# Edits to a minibinder against an FeS cluster biogenesis protein

The target was an FeS cluster biogenesis domain-containing protein from Bacillaceae.

Target sequence: MNIHITEQAASKLADRLEEGKHLKLYYDTEGCGCGVNGIPVLWITDQMSPDDIEIQTNAMPVVVEKSQMVFYADQLTIDASGSNYYRLSSPGEILNGRMNIINHS

Starting sequence of the 72-residue minibinder: NPSEEDYRRYRTVKKMVRFLEENPDPEDKEYVHYFRILKRMKKFFEEEGRIPPLPKDLVAFFERYYRRVLAQ

Predicted structure:
Amino acid sequence: MNIHITEQAASKLADRLEEGKHLKLYYDTEGCGCGVNGIPVLWITDQMSPDDIEIQTNAMPVVVEKSQMVFYADQLTIDASGSNYYRLSSPGEILNGRMNIINHS
Amino acid sequence: NPSEEDYRRYRTVKKMVRFLEENPDPEDKEYVHYFRILKRMKKFFEEEGRIPPLPKDLVAFFERYYRRVLAQ
Repeated sequence: MNIHITEQAASKLADRLEEGKHLKLYYDTEGCGCGVNGIPVLWITDQMSPDDIEIQTNAMPVVVEKSQMVFYADQLTIDASGSNYYRLSSPGEILNGRMNIINHS
Repeated sequence: NPSEEDYRRYRTVKKMVRFLEENPDPEDKEYVHYFRILKRMKKFFEEEGRIPPLPKDLVAFFERYYRRVLAQ
């Protein structure tokens, strides 16, 4: 998996990312631990799970659960989407055009 | 060793993969997208012995597709 972060997105993310926190790309499968909507979301979190791996990018590292990598393409781009959201895409496909970022601990 | 829930998910995914293999629609973009995910989920379990929850939108797609095929 390769993640590219555009300059505009990297600037916004850097403003949000406090010392001691990780940027995590999470696939929200809804509530079941439990199943959810299957919507990618960004987390700012201080926690790492045993399934988490850190992906080096052109900007800050991005944490992803290894088992959730099945939901993505091999090449991803994170771009800004307005003032409060991000866009996650792969070549020829928008995965989430209005991706939230939340604090999660 | 896989949990009971991992085995349950794997059995469900295997049934879905088989159904989509037997009833292909390669011009349907949703079919192509979700079939790829299901195949990756199946392979991940076979290699790693665990499997993430099925996404709600994937389940909803399969239910619509299944009903469409049976109505023909």

All structures and effects on binding described here were predicted by computer, not measured in a laboratory.

## Step 1: I37W + P52A

Following I37W + P52A, the binder was predicted to bind far more weakly than the starting design, which remained the baseline. Binder residues Ile37, in helix 2, and Pro52, in the loop after it, had both rested against target Phe71, with Pro52 also meeting target Ser67. The variant could not be placed reliably on the target. Tryptophan may have crowded Phe71, or alanine may have covered it too little, but the two effects could not be separated.

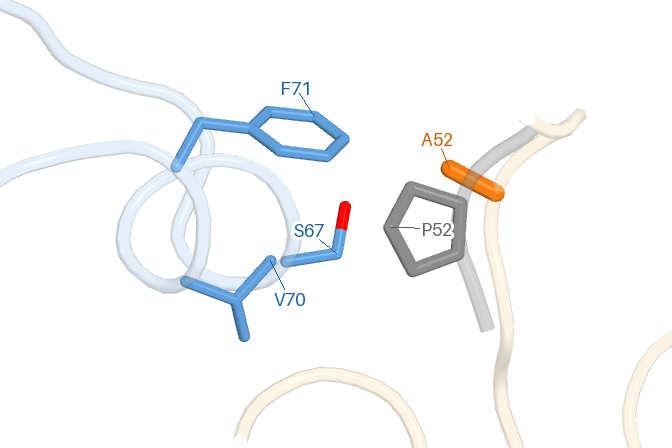
P52A overlaid on the earlier design's pose, with the old side chain in gray, the new one in orange and target Ser67, Val70 and Phe71 in blue. Only one of the repeated predictions is pictured each time, with dashes for its possible hydrogen bonds; some don't hold up in repeat predictions, and the text doesn't count them.

## Step 2: R36P

After R36P, the binder was expected to bind more tightly, and the variant became the baseline. Arg36, in binder helix 2, had only grazed target Glu93, and proline made no lasting contact. A turn further along, binder Arg40 gained a hydrogen bond to the backbone of target Val70. Proline usually distorts a helix, so a small change in shape may have seated Arg40 better.

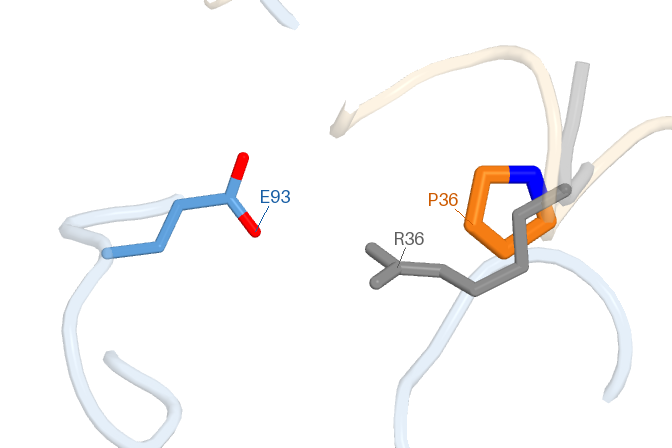
R36P beside target Glu93.

## Step 3: K56S

The binder bearing K56S fell far below the baseline in predicted binding and was set aside. Lys56, in binder helix 3, had lain against target Glu30 and formed a salt bridge with it, while its backbone hydrogen-bonded to that of target Thr29. With serine, no dependable binding arrangement emerged. Serine could in principle make the same backbone bond, which pointed to lysine's length or charge as the missing feature.

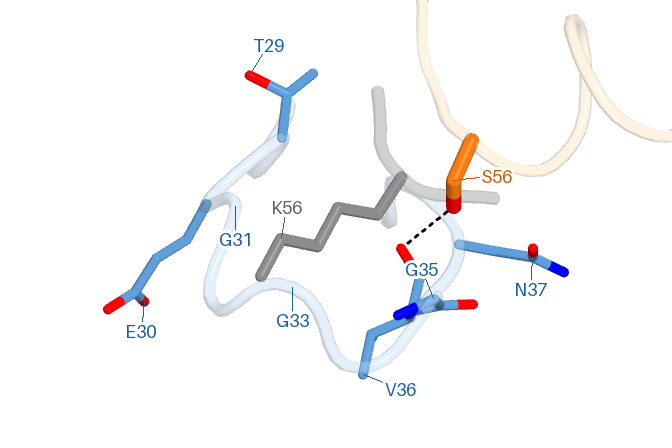
K56S near target Thr29, Glu30 and Asn37.

## Step 4: E48L + K56Y

For the E48L + K56Y variant, the computed strength of binding shrank sharply, and neither edit was kept. Glu48, in binder helix 2, had formed a salt bridge with target Lys66, as binder Lys56 had with target Glu30. Neither leucine nor tyrosine carries a charge to sustain such pairing, which may explain why the binder's position became uncertain. The share due to E48L was unknown.

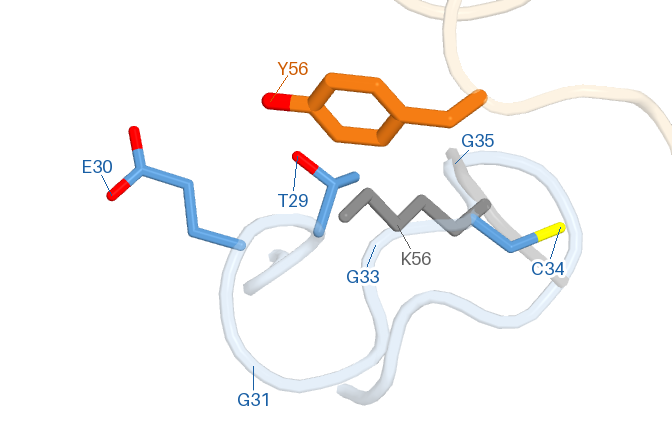
K56Y near target Thr29, Glu30 and Gly31.

## Step 5: N1S + K43A

In the N1S + K43A variant, predicted recognition of the target was better, and both edits joined R36P in the baseline. Neither position 1, at the binder's amino terminus, nor position 43, in helix 2, engaged the target consistently before or after the change. Alanine generally favors helices, but the contacts did not explain the gain or show which edit produced it.

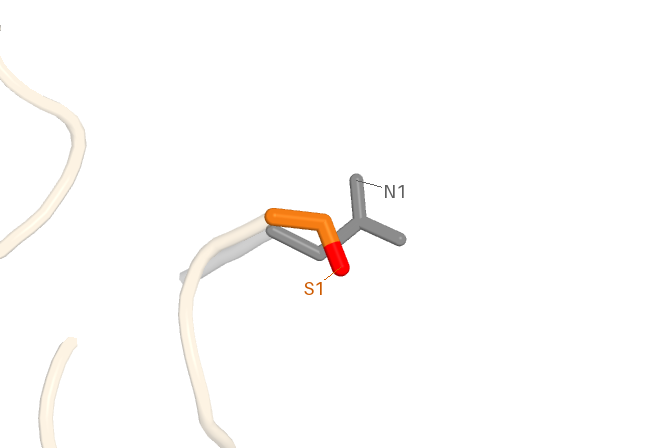
N1S, with no target residue close enough to be drawn.

## Step 6: M41S

With M41S, modelled binding suffered greatly, and the baseline kept methionine. Met41, in binder helix 2, had packed against target Val70 and Phe71, whereas serine only brushed Val70. Binder Pro52 picked up contact with Val70, evidently without making up the loss. A short, polar side chain probably left this hydrophobic patch poorly covered.

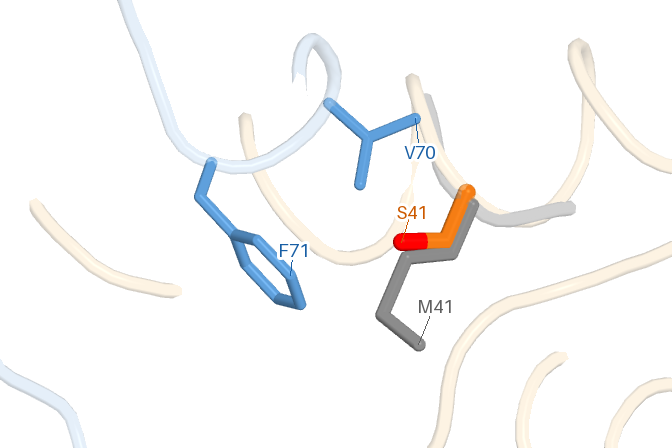
M41S beside target Val70 and Phe71.

## Step 7: Y34F

Following Y34F, the binder was predicted to bind much more weakly, and the edit was dropped. In the baseline, Tyr34 of binder helix 2 hydrogen-bonded to the backbone of target Val36. Phenylalanine held no stable contact with the target. Because the two side chains differ only by a hydroxyl group, the result suggested that this group supplied something the ring alone could not.

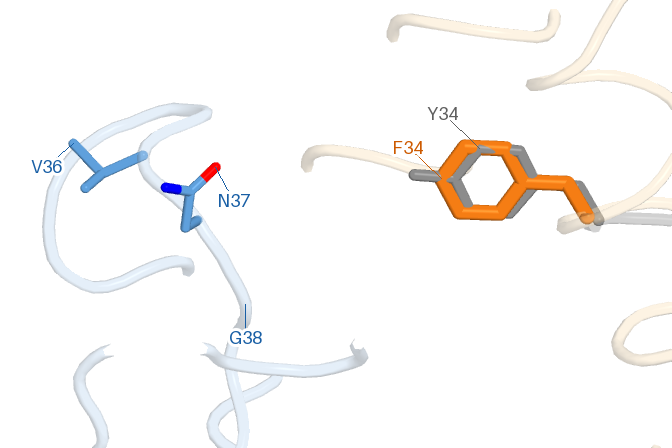
Y34F near target Val36, Asn37 and Gly38.

## Step 8: H33F + P55T

After H33F + P55T, the binder was expected to bind far more loosely, so the baseline stood. His33, in binder helix 2, had touched target Asn37 and Glu93 and hydrogen-bonded to the latter. Pro55, in the binder loop before helix 3, had nestled against target Tyr27, Thr29 and Phe71. The variant had no well-defined placement. Phenylalanine cannot donate a hydrogen bond, and threonine lacks proline's rigid nonpolar ring, so either edit could have been responsible.

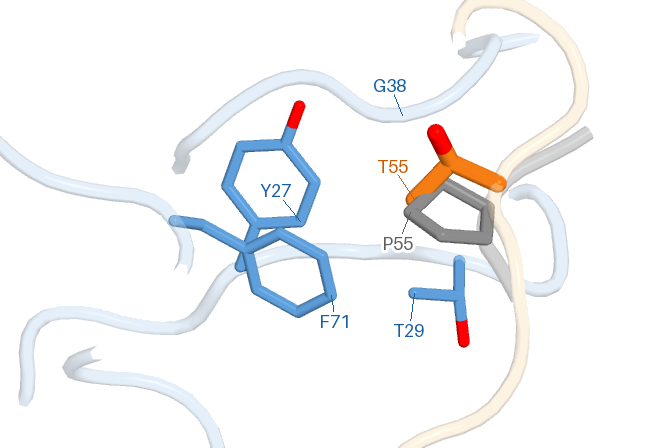
P55T near target Tyr27, Thr29 and Phe71.

## Step 9: P36R + D57S

The binder bearing P36R + D57S was predicted to underperform the baseline by a wide margin and was not retained. Asp57, in binder helix 3, had leaned on target Asn37 and hydrogen-bonded to the backbone of Gly38, while serine only skimmed target Tyr27 and Gly38. The restored binder Arg36 made no persistent contact. Binder Arg40 gained a salt bridge with target Asp74 but lost its bond to the Val70 backbone. That bond had appeared with Pro36, making the reversal a plausible cause, although this step alone could not establish it.

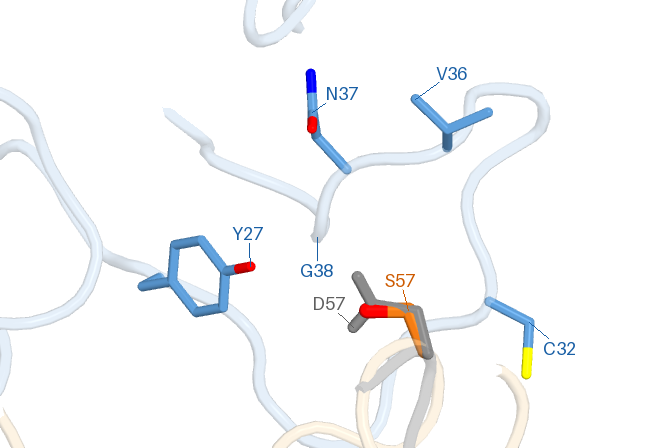
D57S near target Tyr27, Asn37 and Gly38.

## Step 10: D57E

For the D57E variant, predicted binding strength declined, and aspartate stayed in the baseline. Binder Glu57 exchanged the contacts with target Asn37 and Gly38 for packing against Gly33 and Ile39 and a hydrogen bond to the Gly33 backbone. Since the charge was unchanged, the longer side chain probably fitted this target loop less well, despite finding new partners.

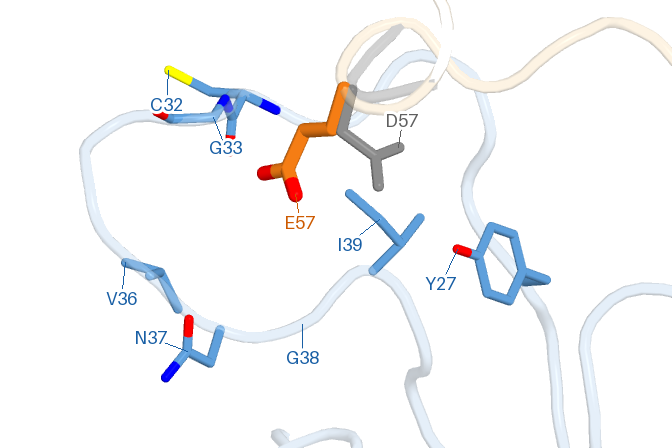
D57E near target Gly33, Asn37, Gly38 and Ile39.

## Step 11: E48D + P52I

In the E48D + P52I variant, computed recognition of the target was far poorer, and both edits were discarded. The salt bridge from binder Glu48 to target Lys66, and the fit of binder Pro52 against target Ser67 and Phe71, gave way to an unresolved interface. Aspartate may have been too short to reach the lysine, or branched isoleucine may have reshaped the binder loop.

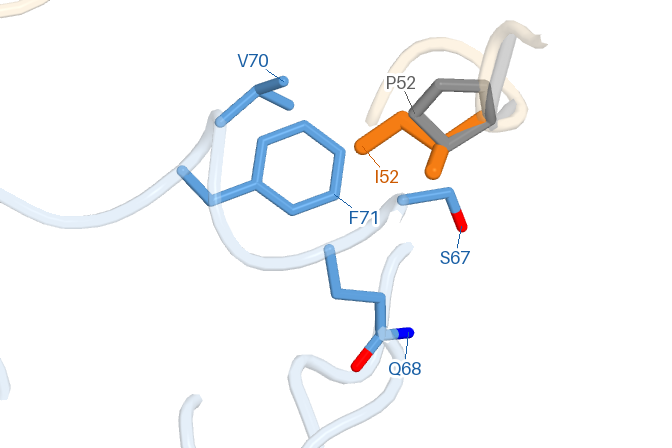
P52I overlaid on the earlier design's pose, near target Ser67, Val70 and Phe71.

## Step 12: R40L + F44N

With R40L + F44N, predicted binding suffered severely, leaving the baseline unchanged. In binder helix 2, Arg40 had lain along target Val70 and hydrogen-bonded to the backbones of Val70 and Tyr72, while Phe44 had covered target Lys66, Ser67 and Val70. No trustworthy complex was obtained for the variant. Leucine removed the side-chain hydrogen-bond donors and asparagine removed a broad nonpolar face, and either loss may have been enough.

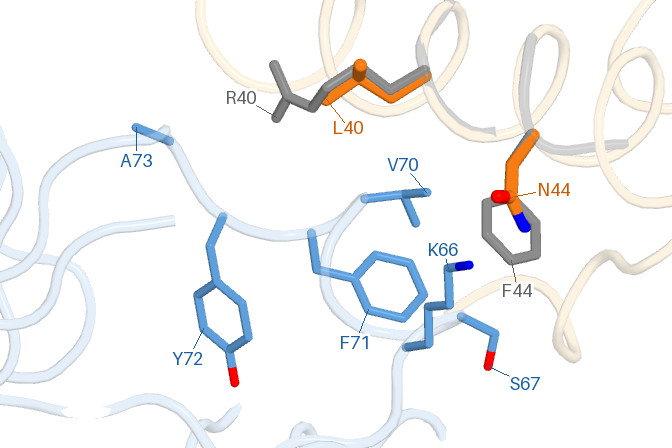
R40L + F44N overlaid on the earlier design's pose, near target Lys66, Ser67, Val70 and Tyr72.

## Step 13: R50Y

Following R50Y, the binder was computed to bind far more weakly, and arginine was retained. Arg50, in the binder loop after helix 2, had formed a salt bridge with target Asp51. With neutral tyrosine there, the binder found no convincing position on the target. As this edit was made alone, it suggested an important role for the charge pair, although the aromatic ring might also have fitted badly.

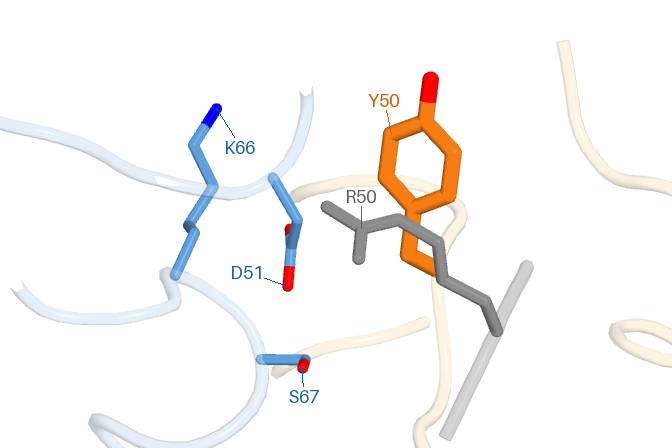
R50Y near target Asp51, Lys66 and Ser67.

## Step 14: D57S

After D57S, the binder was expected to bind more tightly, and the edit entered the baseline. Binder Ser57 stayed against target Asn37 but gave up aspartate's hydrogen bond to the Gly38 backbone, so no added contact accounted for the gain. A small, neutral side chain may have been easier to accommodate beside this loop. The same edit had accompanied P36R in step 9, which implied that the earlier decline came from losing Pro36 or from the combination.

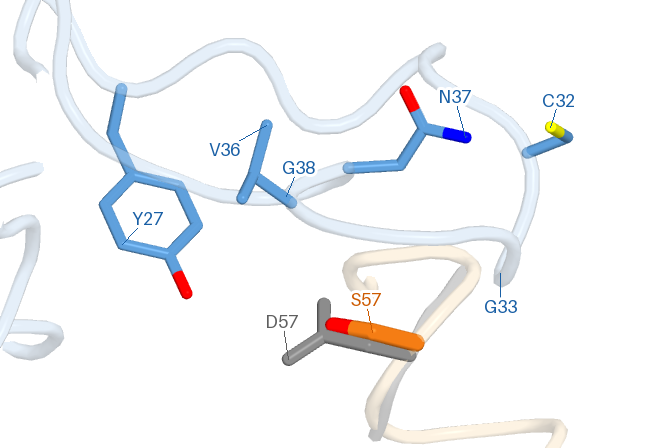
D57S beside target Val36, Asn37 and Gly38.

## Step 15: R40I + P52T

The binder bearing R40I + P52T trailed far behind the baseline in predicted binding and was set aside. Its placement on the target was unreliable. Isoleucine could not reproduce the hydrogen bonds from binder Arg40 to the backbones of target Val70 and Tyr72, and threonine put a polar group where binder Pro52 had met target Ser67 and Phe71. Both were plausible causes, but neither position had been edited alone.

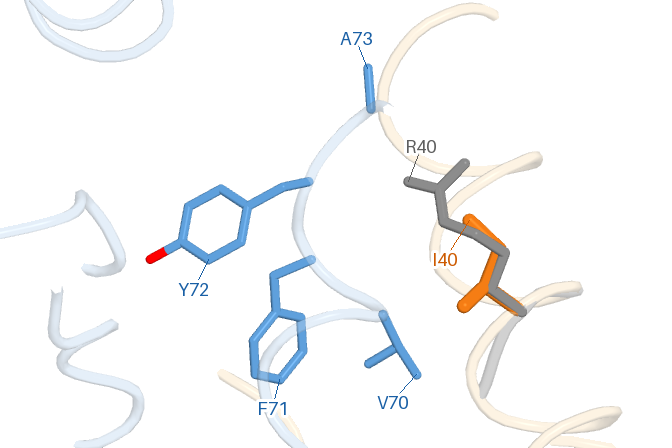
R40I overlaid on the earlier design's pose, near target Val70, Phe71 and Tyr72.

## Step 16: Y34F + P36K

For the Y34F + P36K variant, modelled binding strength fell steeply, and the baseline stood. Neither binder position had a lasting target contact before or after, so the Tyr34 hydrogen bond described in step 7 could not explain this result. Binder Arg40 again lost its bond to the backbone of target Val70 when Pro36 was replaced. That fitted an indirect role for proline, although Y34F had earlier caused a large predicted loss by itself.

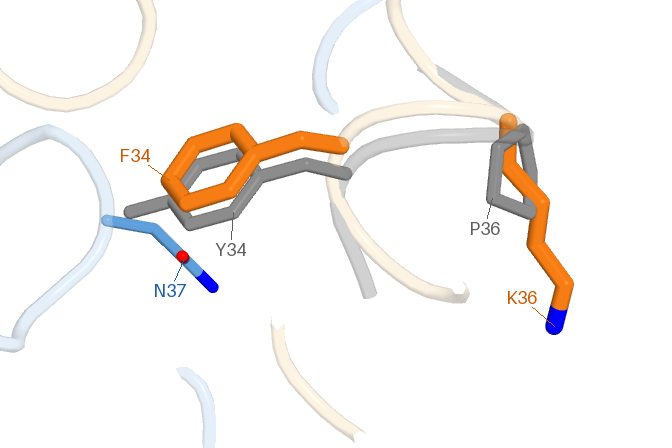
Y34F + P36K near target Asn37.

## Step 17: F44V + P55L

In the F44V + P55L variant, predicted recognition was much poorer, and neither edit was carried forward. Binder Phe44 had spanned target Lys66, Ser67 and Val70, and binder Pro55 had fitted against target Tyr27, Thr29 and Phe71. Although both replacements were hydrophobic, no clear binding mode remained. Size, shape or backbone rigidity therefore seemed to matter at one or both positions.

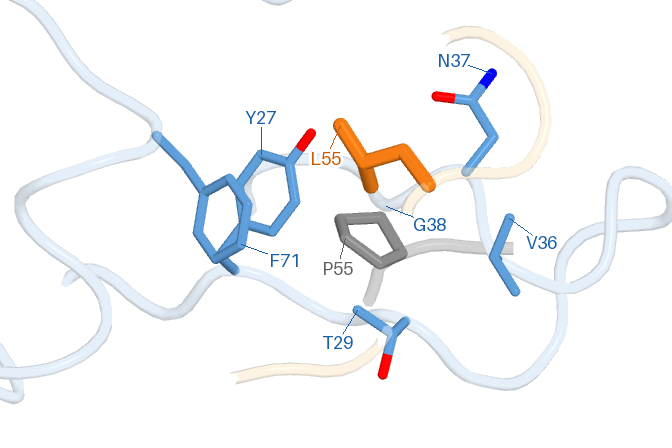
P55L near target Tyr27, Thr29 and Phe71.

## Step 18: K56Q

With K56Q, computed binding suffered, and lysine stayed in the baseline. Binder Gln56 packed against target Asn37 and made a backbone hydrogen bond with it, in place of lysine's contacts with target Thr29 and Glu30. The decline was milder than with serine in step 3, though against a different baseline. A long polar side chain may have been a partial substitute, lacking the positive charge that complements Glu30.

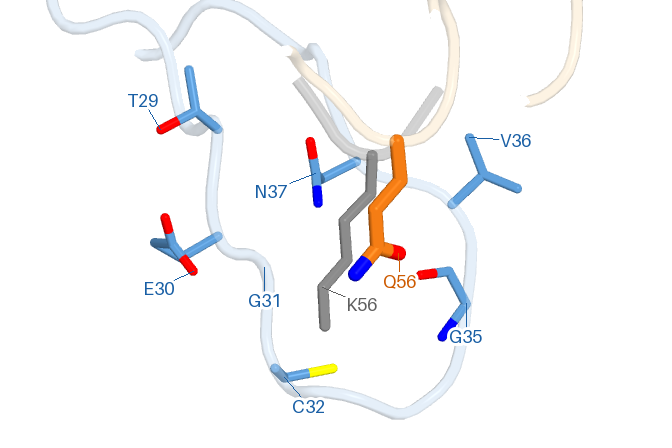
K56Q near target Thr29, Glu30 and Asn37.

## Step 19: Y7M + S57N

Following Y7M + S57N, the binder was predicted to bind more weakly, and the edits were not kept. Position 7, in binder helix 1, had no regular contact with the target as either residue. Binder Asn57 restored the hydrogen bond to the backbone of target Gly38 but lost serine's packing against Asn37. This agreed with a preference for a small residue at position 57, although an effect of Y7M on the binder's fold could not be excluded.

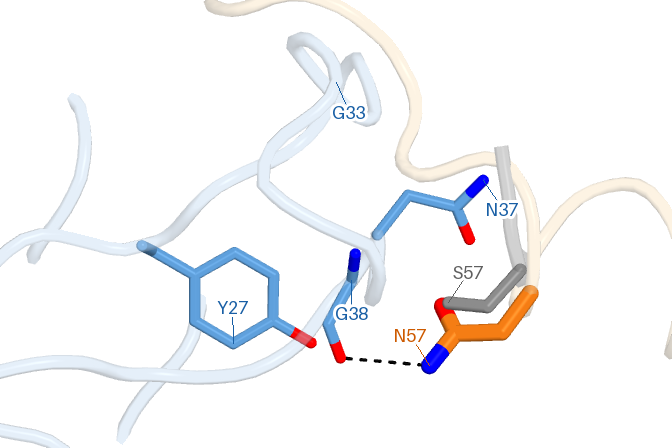
S57N near target Asn37 and Gly38.

## The design with N1S + R36P + K43A + D57S

The best design overall was the baseline established in step 14. It carried N1S + R36P + K43A + D57S, had a confidently modelled interface and was predicted to bind far better than the starting design.

Final sequence: SPSEEDYRRYRTVKKMVRFLEENPDPEDKEYVHYFPILKRMKAFFEEEGRIPPLPKSLVAFFERYYRRVLAQ

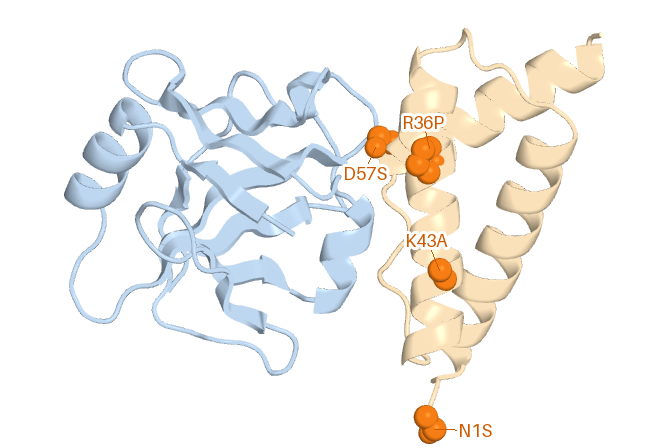
The whole final complex, with the target in pale blue, the binder in pale orange and the side chains that differ from the start as orange spheres.

## What the target favored in a binder

The predictions favored close nonpolar coverage of target Val70, Phe71 and their neighbors, supplied by binder Ile37, Met41 and Phe44 in helix 2 and Pro52 and Pro55 in the following loop. Only Met41 was tested alone, so the case for the others rested on their contacts and on paired edits.

Around this patch, the favored binder side chains matched the target's polar groups: acidic Glu48 opposite target Lys66, basic Arg50 opposite target Asp51 and basic Lys56 beside target Glu30. Binder His33 hydrogen-bonded to target Glu93, and binder Arg40 to the backbones of target Val70 and Tyr72. Tyrosine was preferred to phenylalanine at binder position 34, even though its target contact did not persist.

The predicted gains came from the edge of the interface or outside it: proline at binder position 36, a small neutral serine at 57, and Ser1 with Ala43 as a pair. The predictions argued for keeping these and against putting a small polar residue at 41, removing the positive charge at 50 or 56, enlarging the side chain at 57, or treating the hydrophobic residues around target Val70 and Phe71 as interchangeable.